Tuning the loops of a nanobody against acylphosphatase

Acylphosphatase is a small enzyme that hydrolyses acyl phosphates. The site considered here combined loops, a helix face and nearby strand residues.

The target sequence was: MQSKHIVVHGRVQGVFFRASAEDAAGRLGVGGWVRNREDGTVEMVVEGEDDAVEQMIAWAREGSSQAWVSGVDVTDTEPQGHRSFEQT

The binder, a 119-residue nanobody, began as: EVQLVESGGGLVQPGRSLTLSCAASGFTFDNAEMGWYRQAPGKQRELVAAIYRTIIFYADSVKGRFTISRDNAKNSIYLQMNSLRPEDTALYYCARDGYSYYGSARIYWGQGTQVTVSS

Here is the predicted structure of the unmutated complex.
Amino acid sequence: MQSKHIVVHGRVQGVFFRASAEDAAGRLGVGGWVRNREDGTVEMVVEGEDDAVEQMIAWAREGSSQAWVSGVDVTDTEPQGHRSFEQT
Amino acid sequence: EVQLVESGGGLVQPGRSLTLSCAASGFTFDNAEMGWYRQAPGKQRELVAAIYRTIIFYADSVKGRFTISRDNAKNSIYLQMNSLRPEDTALYYCARDGYSYYGSARIYWGQGTQVTVSS
Repeated sequence: MQSKHIVVHGRVQGVFFRASAEDAAGRLGVGGWVRNREDGTVEMVVEGEDDAVEQMIAWAREGSSQAWVSGVDVTDTEPQGHRSFEQT
Repeated sequence: EVQLVESGGGLVQPGRSLTLSCAASGFTFDNAEMGWYRQAPGKQRELVAAIYRTIIFYADSVKGRFTISRDNAKNSIYLQMNSLRPEDTALYYCARDGYSYYGSARIYWGQGTQVTVSS
């Protein structure tokens, strides 16, 4: 069980990144949230089983089909008990 | 209830133009991330163009030929398709990025409007 704060850089807004992240999180069984930031990045918190969280991070490095991910910042964060994954 | 209604599809010759329209209801339109997907027979649905605030995206295959626009007063988005090619033949869907109460991603889809480019 781990929780990660993730900031995704690149051409990641306006390409349905958030909806795709929600779909990936559902398939992997991770909780958390995703949002667009004013600086053009996509920010996520992802928590769940270690394997599932690592797979979600791997997903984020590719992003939605038309995203262009230039970088992903990952840091540890405290689990908040998220049982679902939501856009915020 | 979210509803997306596409119109403007049809049969056209290569090199011609069409304008697709999508009328939206059931949500706050102004800041919604919206776009056009298309699905050709036997292929996966692909994002063609999207608009989110001032950010506009086009797939490489349509850049310079297609233009997405939004009219907030009419709760509508449009896809102007110029210089149409046979490979643009597809069912075109209006799409909106949405929320889910139960952790599932939900893209809201219209019914689709057929565009056929054939000589």

On the target, the site comprised loop residues Arg11, Gln13, Gly14, Val15, Phe16, Gln66 and Thr88, helical residues Arg18, Ala19, Glu22 and Asp23, and strand residues Asn36 and Gln87. Numbering is sequential along each chain and follows no antibody scheme. Every structure and every effect on binding described here was computed, not measured.

Each trial mutated the best design so far, called the incumbent, and was judged against it. The mutations lay in the nanobody's three binding loops, CDR1, CDR2 and CDR3. The starting design could not be placed reliably on the target.

Trial 1 introduced S104E in CDR3, and predicted binding stayed about the same. A small hydroxyl side chain became a longer, negatively charged one, but neither version had a dependable binding mode. The starting design remained the incumbent.

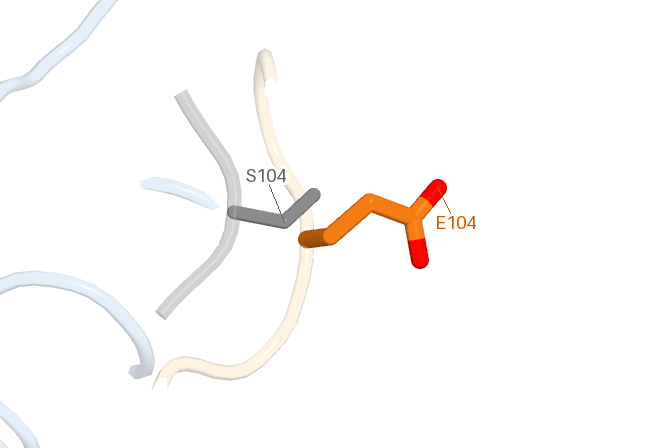
The S104E mutation, with the old side chain gray and the new one orange; target residues, blue in close-ups, are too distant to appear here. In every panel, a dashed line is a polar contact in that particular model; the description keeps to bonds found in a majority of the models.

Trial 2, Y99I in CDR3, gave a poorer predicted binder. Isoleucine kept some hydrophobic bulk while giving up the aromatic ring and its hydroxyl. With the complex still uncertain, the loss could not be traced to a contact.

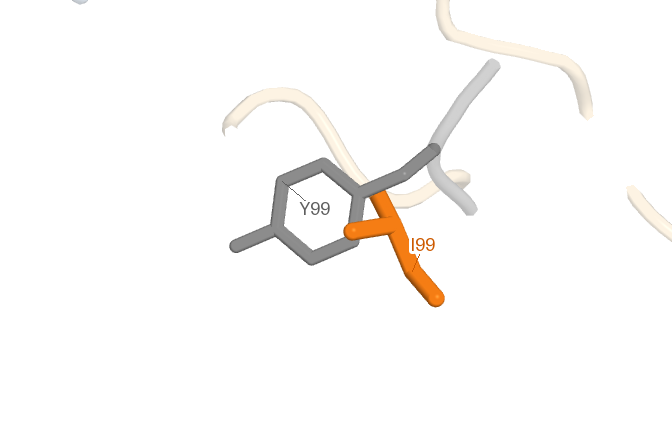
Y99I, with the old binder laid onto the new pose and no target residue near enough to draw.

In trial 3, D97K was expected to reduce affinity. It reversed a charge in CDR3, which might suggest a preference for the acid, although no reliable model identified a partner for either side chain.

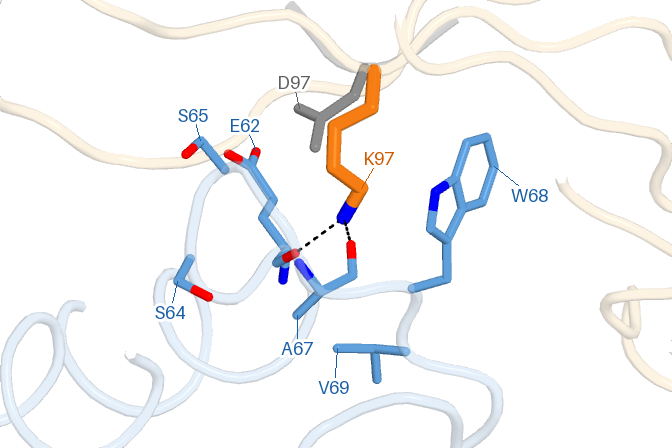
D97K near target Glu62, Ser64 and Trp68, with the old binder superimposed on the new pose.

Trial 4 combined CDR1 and CDR3 mutations in E33R/G98D and produced a poorer predicted binder. One reversed a charge, and the other replaced a flexible glycine with an acid. The binding mode stayed unresolved, and their effects could not be separated.

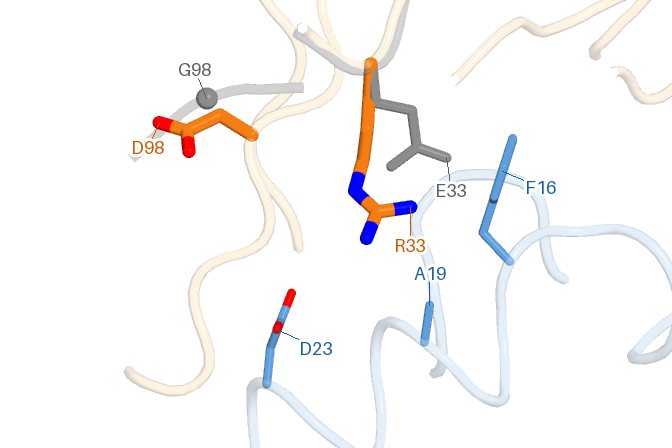
E33R/G98D with target Phe16, Ala19 and Asp23, the old binder overlaid on the new pose.

Trial 5 tested E33Y alone, which was also expected to reduce affinity. Exchanging the CDR1 carboxylate for a large aromatic ring did not settle the nanobody on the target.

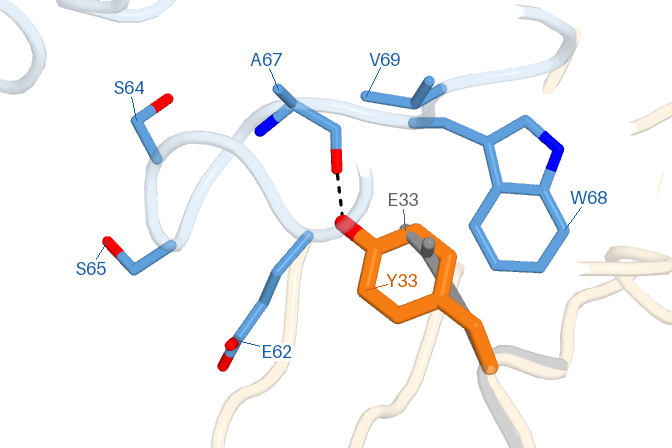
E33Y near target Glu62, Ser65 and Trp68, with the old binder laid onto the new pose.

Trial 6, R53H/D97Y, yielded a poorer predicted binder. It replaced a basic residue in CDR2 and an acidic one in CDR3 with largely uncharged rings. No trustworthy contacts were available to show which mattered.

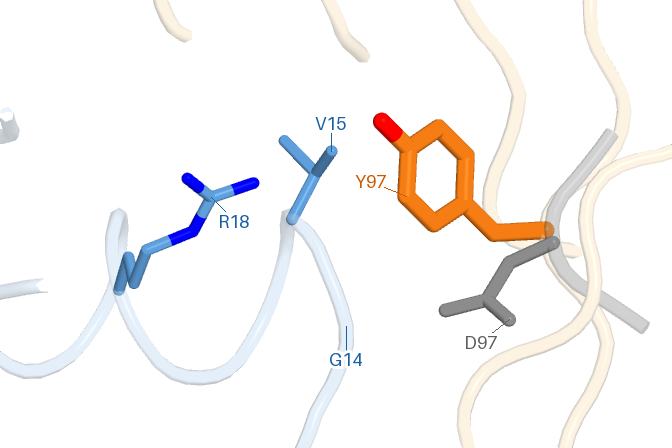
D97Y with target Gly14, Val15 and Arg18, the old binder superimposed on the new pose.

With D30S in trial 7, expected affinity was essentially unchanged. This CDR1 acid seemed dispensable, at least in a design whose placement remained uncertain. The mutation was not carried forward.

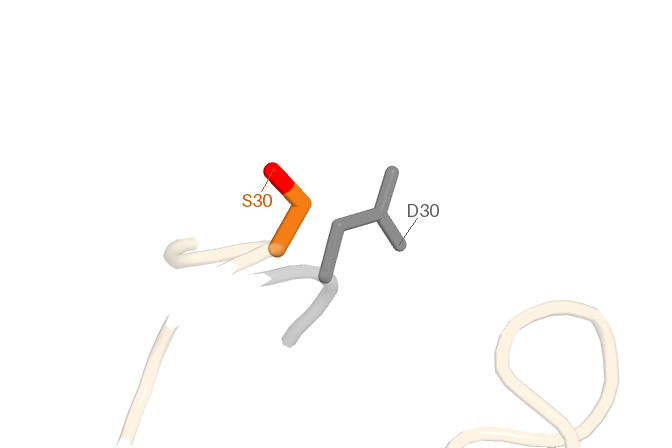
D30S, with no target residue close enough to be shown.

Trial 8 made Y52D/S100D, a pair expected to reduce affinity. It added negative charge to both CDR2 and CDR3 and removed an aromatic surface from CDR2. Either change could have been costly, but the modelled complex was too doubtful to say.

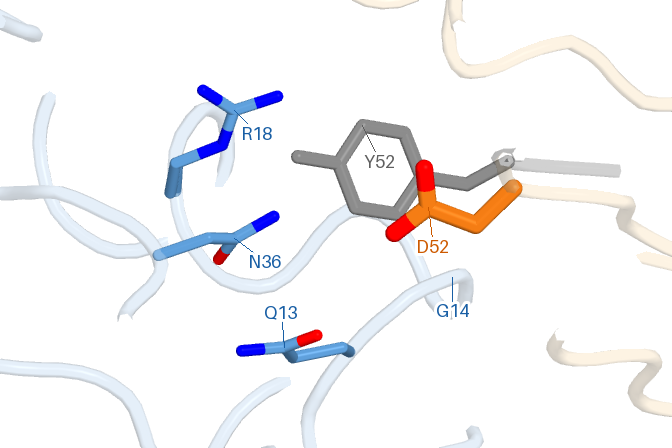
Y52D with target Gln13, Gly14, Arg18 and Asn36.

E33T, in trial 9, made a poorer predicted binder, again without a well-defined orientation. Designs with arginine, tyrosine and threonine in place of the binder's Glu33 had now all fared worse, suggesting that its charge or reach was useful.

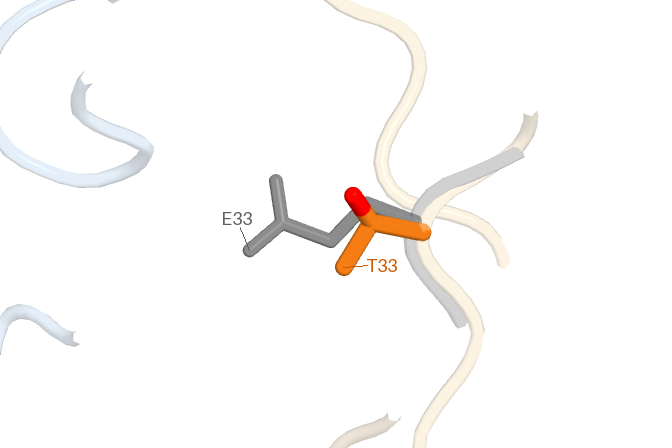
E33T, with the old binder overlaid on the new pose and no target residue within drawing range.

Trial 10 placed S100D/A105P in CDR3 and was expected to reduce affinity. Aspartate added charge and proline restricted the backbone, but no dependable interface emerged to explain the result. The starting design was still the incumbent.

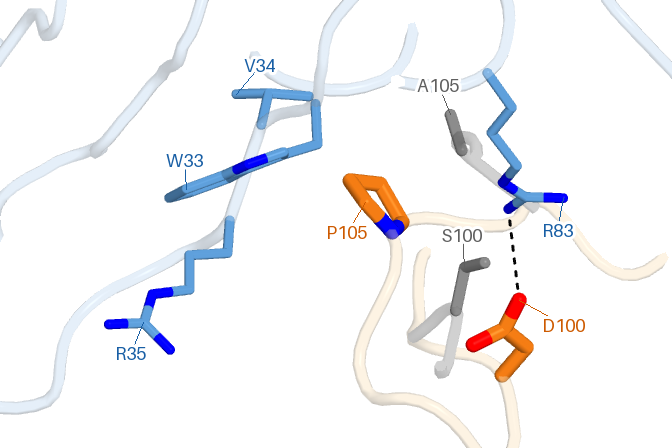
S100D/A105P with target Trp33, Val34, Arg35 and Arg83, the old binder laid onto the new pose.

Trial 11, R53K/Y101S, gave a better predicted binder, which became the incumbent. The nanobody now had a defined position on the target, yet neither Lys53 in CDR2 nor Ser101 in CDR3 made a persistent contact with it. Their own contacts therefore did not explain the gain. Smaller side chains may have let the loops approach more easily, but neither mutation could be credited alone.

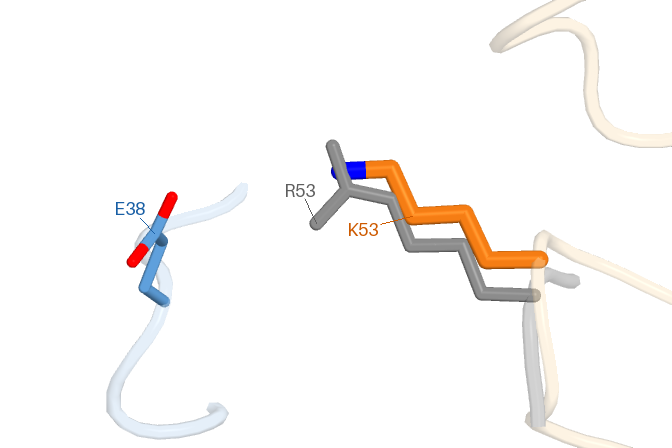
R53K beside target Glu38.

In trial 12, Y99F was expected to reduce affinity. The binder's Tyr99 had only grazed target Gln87, but with phenylalanine the whole complex became uncertain again. Because these side chains differ only by a hydroxyl, that group appeared to matter more than the light contact implied.

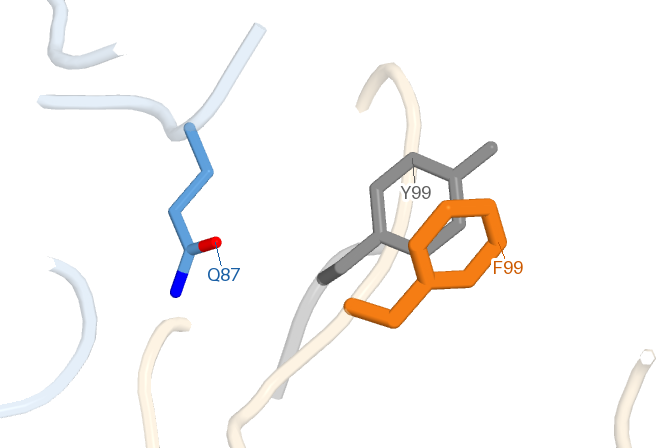
Y99F beside target Gln87.

Trial 13 introduced R106S in CDR3 and was expected to enhance affinity. Arg106 had made only glancing contact with target Glu22, despite their opposite charges. Ser106 rested against Ala19 and Glu22 of the target helix and formed a hydrogen bond to the Ala19 backbone. A short polar side chain probably allowed a closer fit to the helix than a long cation did. The mutation joined R53K/Y101S in the incumbent.

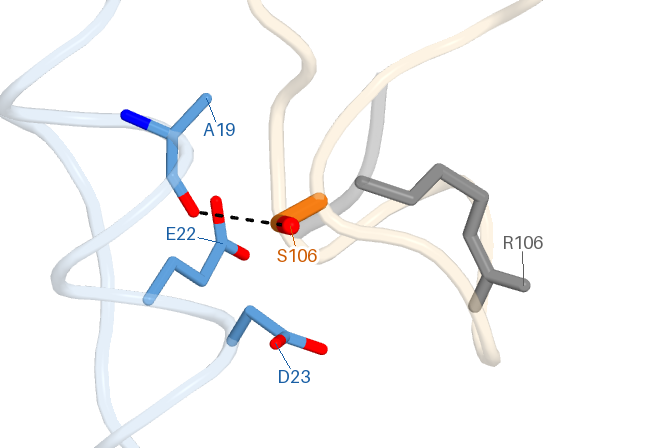
R106S with target Ala19, Glu22 and Asp23.

Trial 14, F29S in CDR1, produced a far better predicted binder and was carried forward. Neither Phe29 nor Ser29 touched the target consistently, but the interface shifted elsewhere. The backbone of binder Asn31 gained a hydrogen bond to target Arg18, Tyr99 settled against target Thr88, and the Ser106 backbone bonded to target Gln87. In exchange, binder Glu33 lost its hydrogen bond to the target's Gly14 backbone and its salt bridge with Arg18, while binder Asp97 lost its bond to the target's Ala19 backbone. A phenylalanine at this point in CDR1 often points inward and shapes the loop, so its removal may have allowed the nanobody to reseat itself.

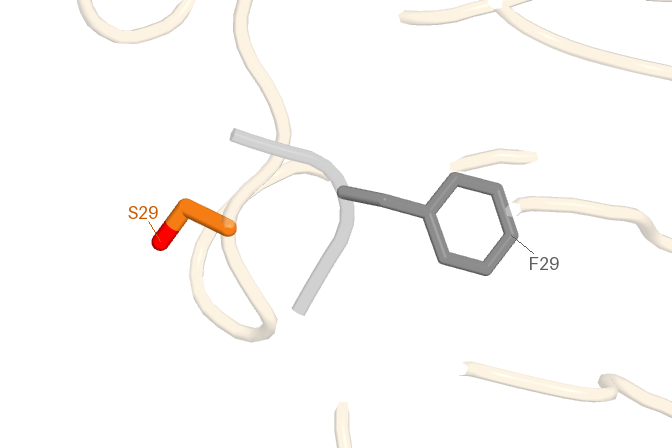
F29S, with the old binder superimposed on the new pose and no target residue near enough to draw.

Trial 15 restored two starting residues with S101Y/S106R, and this was expected to reduce affinity greatly. Tyr101, like the serine before it, had no lasting target contact. Arg106 lay against target Glu22 and Asp23, but gave up serine's packing on Ala19 and its backbone bond to Gln87. The backbone of binder Gly98 also lost its hydrogen bond to Gln87. This agreed with trial 13 in suggesting that arginine fitted poorly here, although tyrosine may have contributed indirectly.

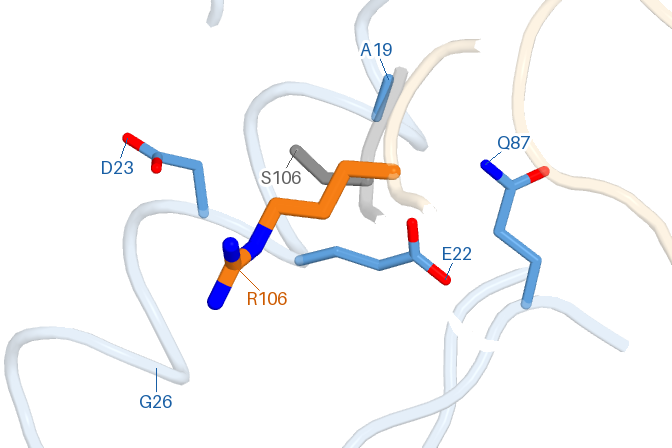
S106R with target Ala19, Glu22, Asp23 and Gln87.

A poorer predicted binder resulted from Y99E in trial 16. Tyrosine had packed against target Thr88, whereas glutamate merely brushed Gln87, and the bond from the binder's Gly98 backbone to Gln87 disappeared. New hydrogen bonds from binder Asn31 to target Arg18 and the Thr88 backbone, and from binder Glu33 to the target's Gly14 backbone, did not compensate. Taken with the isoleucine and phenylalanine variants, this suggested that position 99 benefited from ring and hydroxyl together.

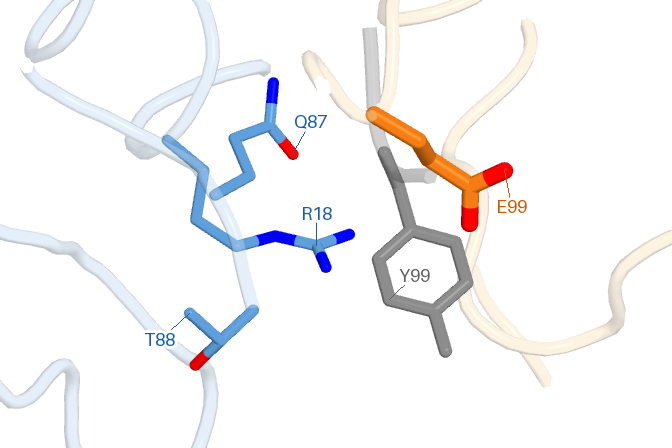
Y99E with target Arg18, Gln87 and Thr88.

Trial 17 made R96W near the base of CDR3, giving a far poorer predicted binder. Arg96 had lightly touched target Phe16, and tryptophan kept no stable target contact at all. Binder Gly98 and Ser106 lost their backbone bonds to target Gln87, and Tyr99 left target Thr88. Meanwhile, the Glu33 and Asp97 interactions surrendered in trial 14 returned. The bulky ring may thus have pushed the interface back toward its earlier arrangement.

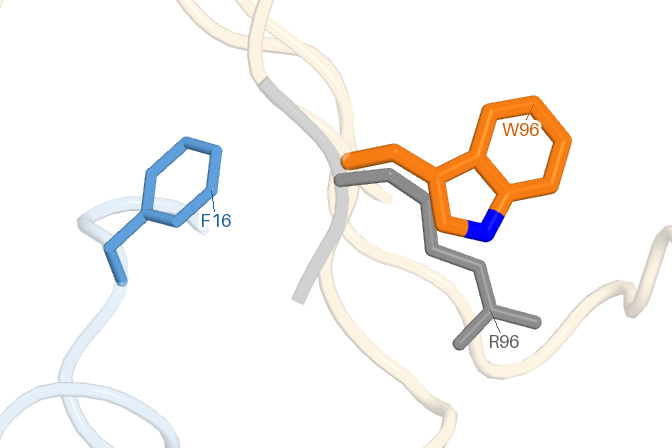
R96W beside target Phe16.

In trial 18, K53R/S106R was expected to reduce affinity. Where Lys53 had lacked a regular partner, Arg53 formed a salt bridge with target Glu38. Arg106 packed against target Glu22 and Asp23 and bonded to the Glu22 backbone. Binder Glu33 also recovered its bonds with target Gly14 and Arg18, and Tyr99 leaned on target Gln87. However, position 106 no longer packed on target Ala19, and both it and Gly98 lost their backbone bonds to Gln87. The added interactions apparently did not repay that disturbance of CDR3, although the paired mutations left each one's share unknown. The incumbent was retained.

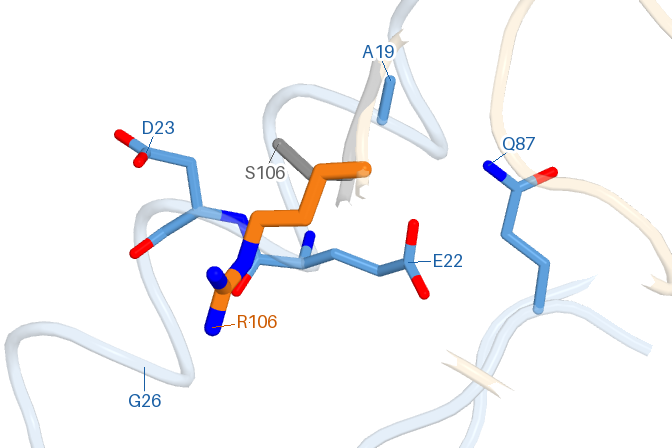
S106R among target Ala19, Glu22, Asp23, Gly26 and Gln87.

The best design overall came from trial 14 and carried F29S/R53K/Y101S/R106S. It was a far better predicted binder than the start, with a confidently modelled interface.

Its sequence was: EVQLVESGGGLVQPGRSLTLSCAASGFTSDNAEMGWYRQAPGKQRELVAAIYKTIIFYADSVKGRFTISRDNAKNSIYLQMNSLRPEDTALYYCARDGYSSYGSASIYWGQGTQVTVSS

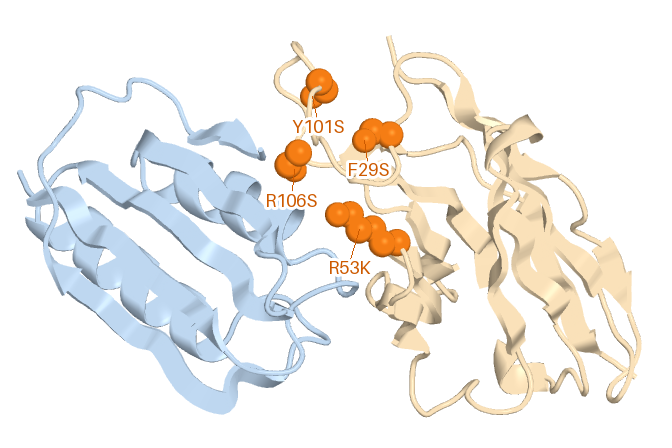
The whole final complex, with the target pale blue, the binder pale orange and the side chains that differ from the start as orange spheres.

The predictions favored a binder that surrounded the target's Phe16 with largely hydrophobic side chains, supplied here by framework Tyr37 and Leu47 together with Ala50, Ala95 and Ile107. Leu47 and Phe57 also covered target Val15 and Gln66, while Tyr52 and Ile55 lay against target Gln13, and Tyr52 bonded to target Asn36. Acids suited binder positions 33 and 97: Glu33 hydrogen-bonded to the target backbone at Val15 and Phe16, and Asp97 formed a salt bridge with target Arg18. Every design replacing either acid fared worse, though all were tested before a reliable pose emerged. Framework Lys63 sat near target Arg11, a possible repulsion that went untested.

Along CDR3, the predictions favored tyrosine at 99 against target Thr88, a small polar residue at 106 against the helix, and a loop shape that presented the backbones of Gly98 and Ser106 to target Gln87. They also favored serine at 29 and, as a pair, lysine at 53 with serine at 101, all apparently acting indirectly. They disfavored tryptophan at 96, arginine at 106, and changes that gained salt bridges at the expense of the backbone bonds to target Gln87.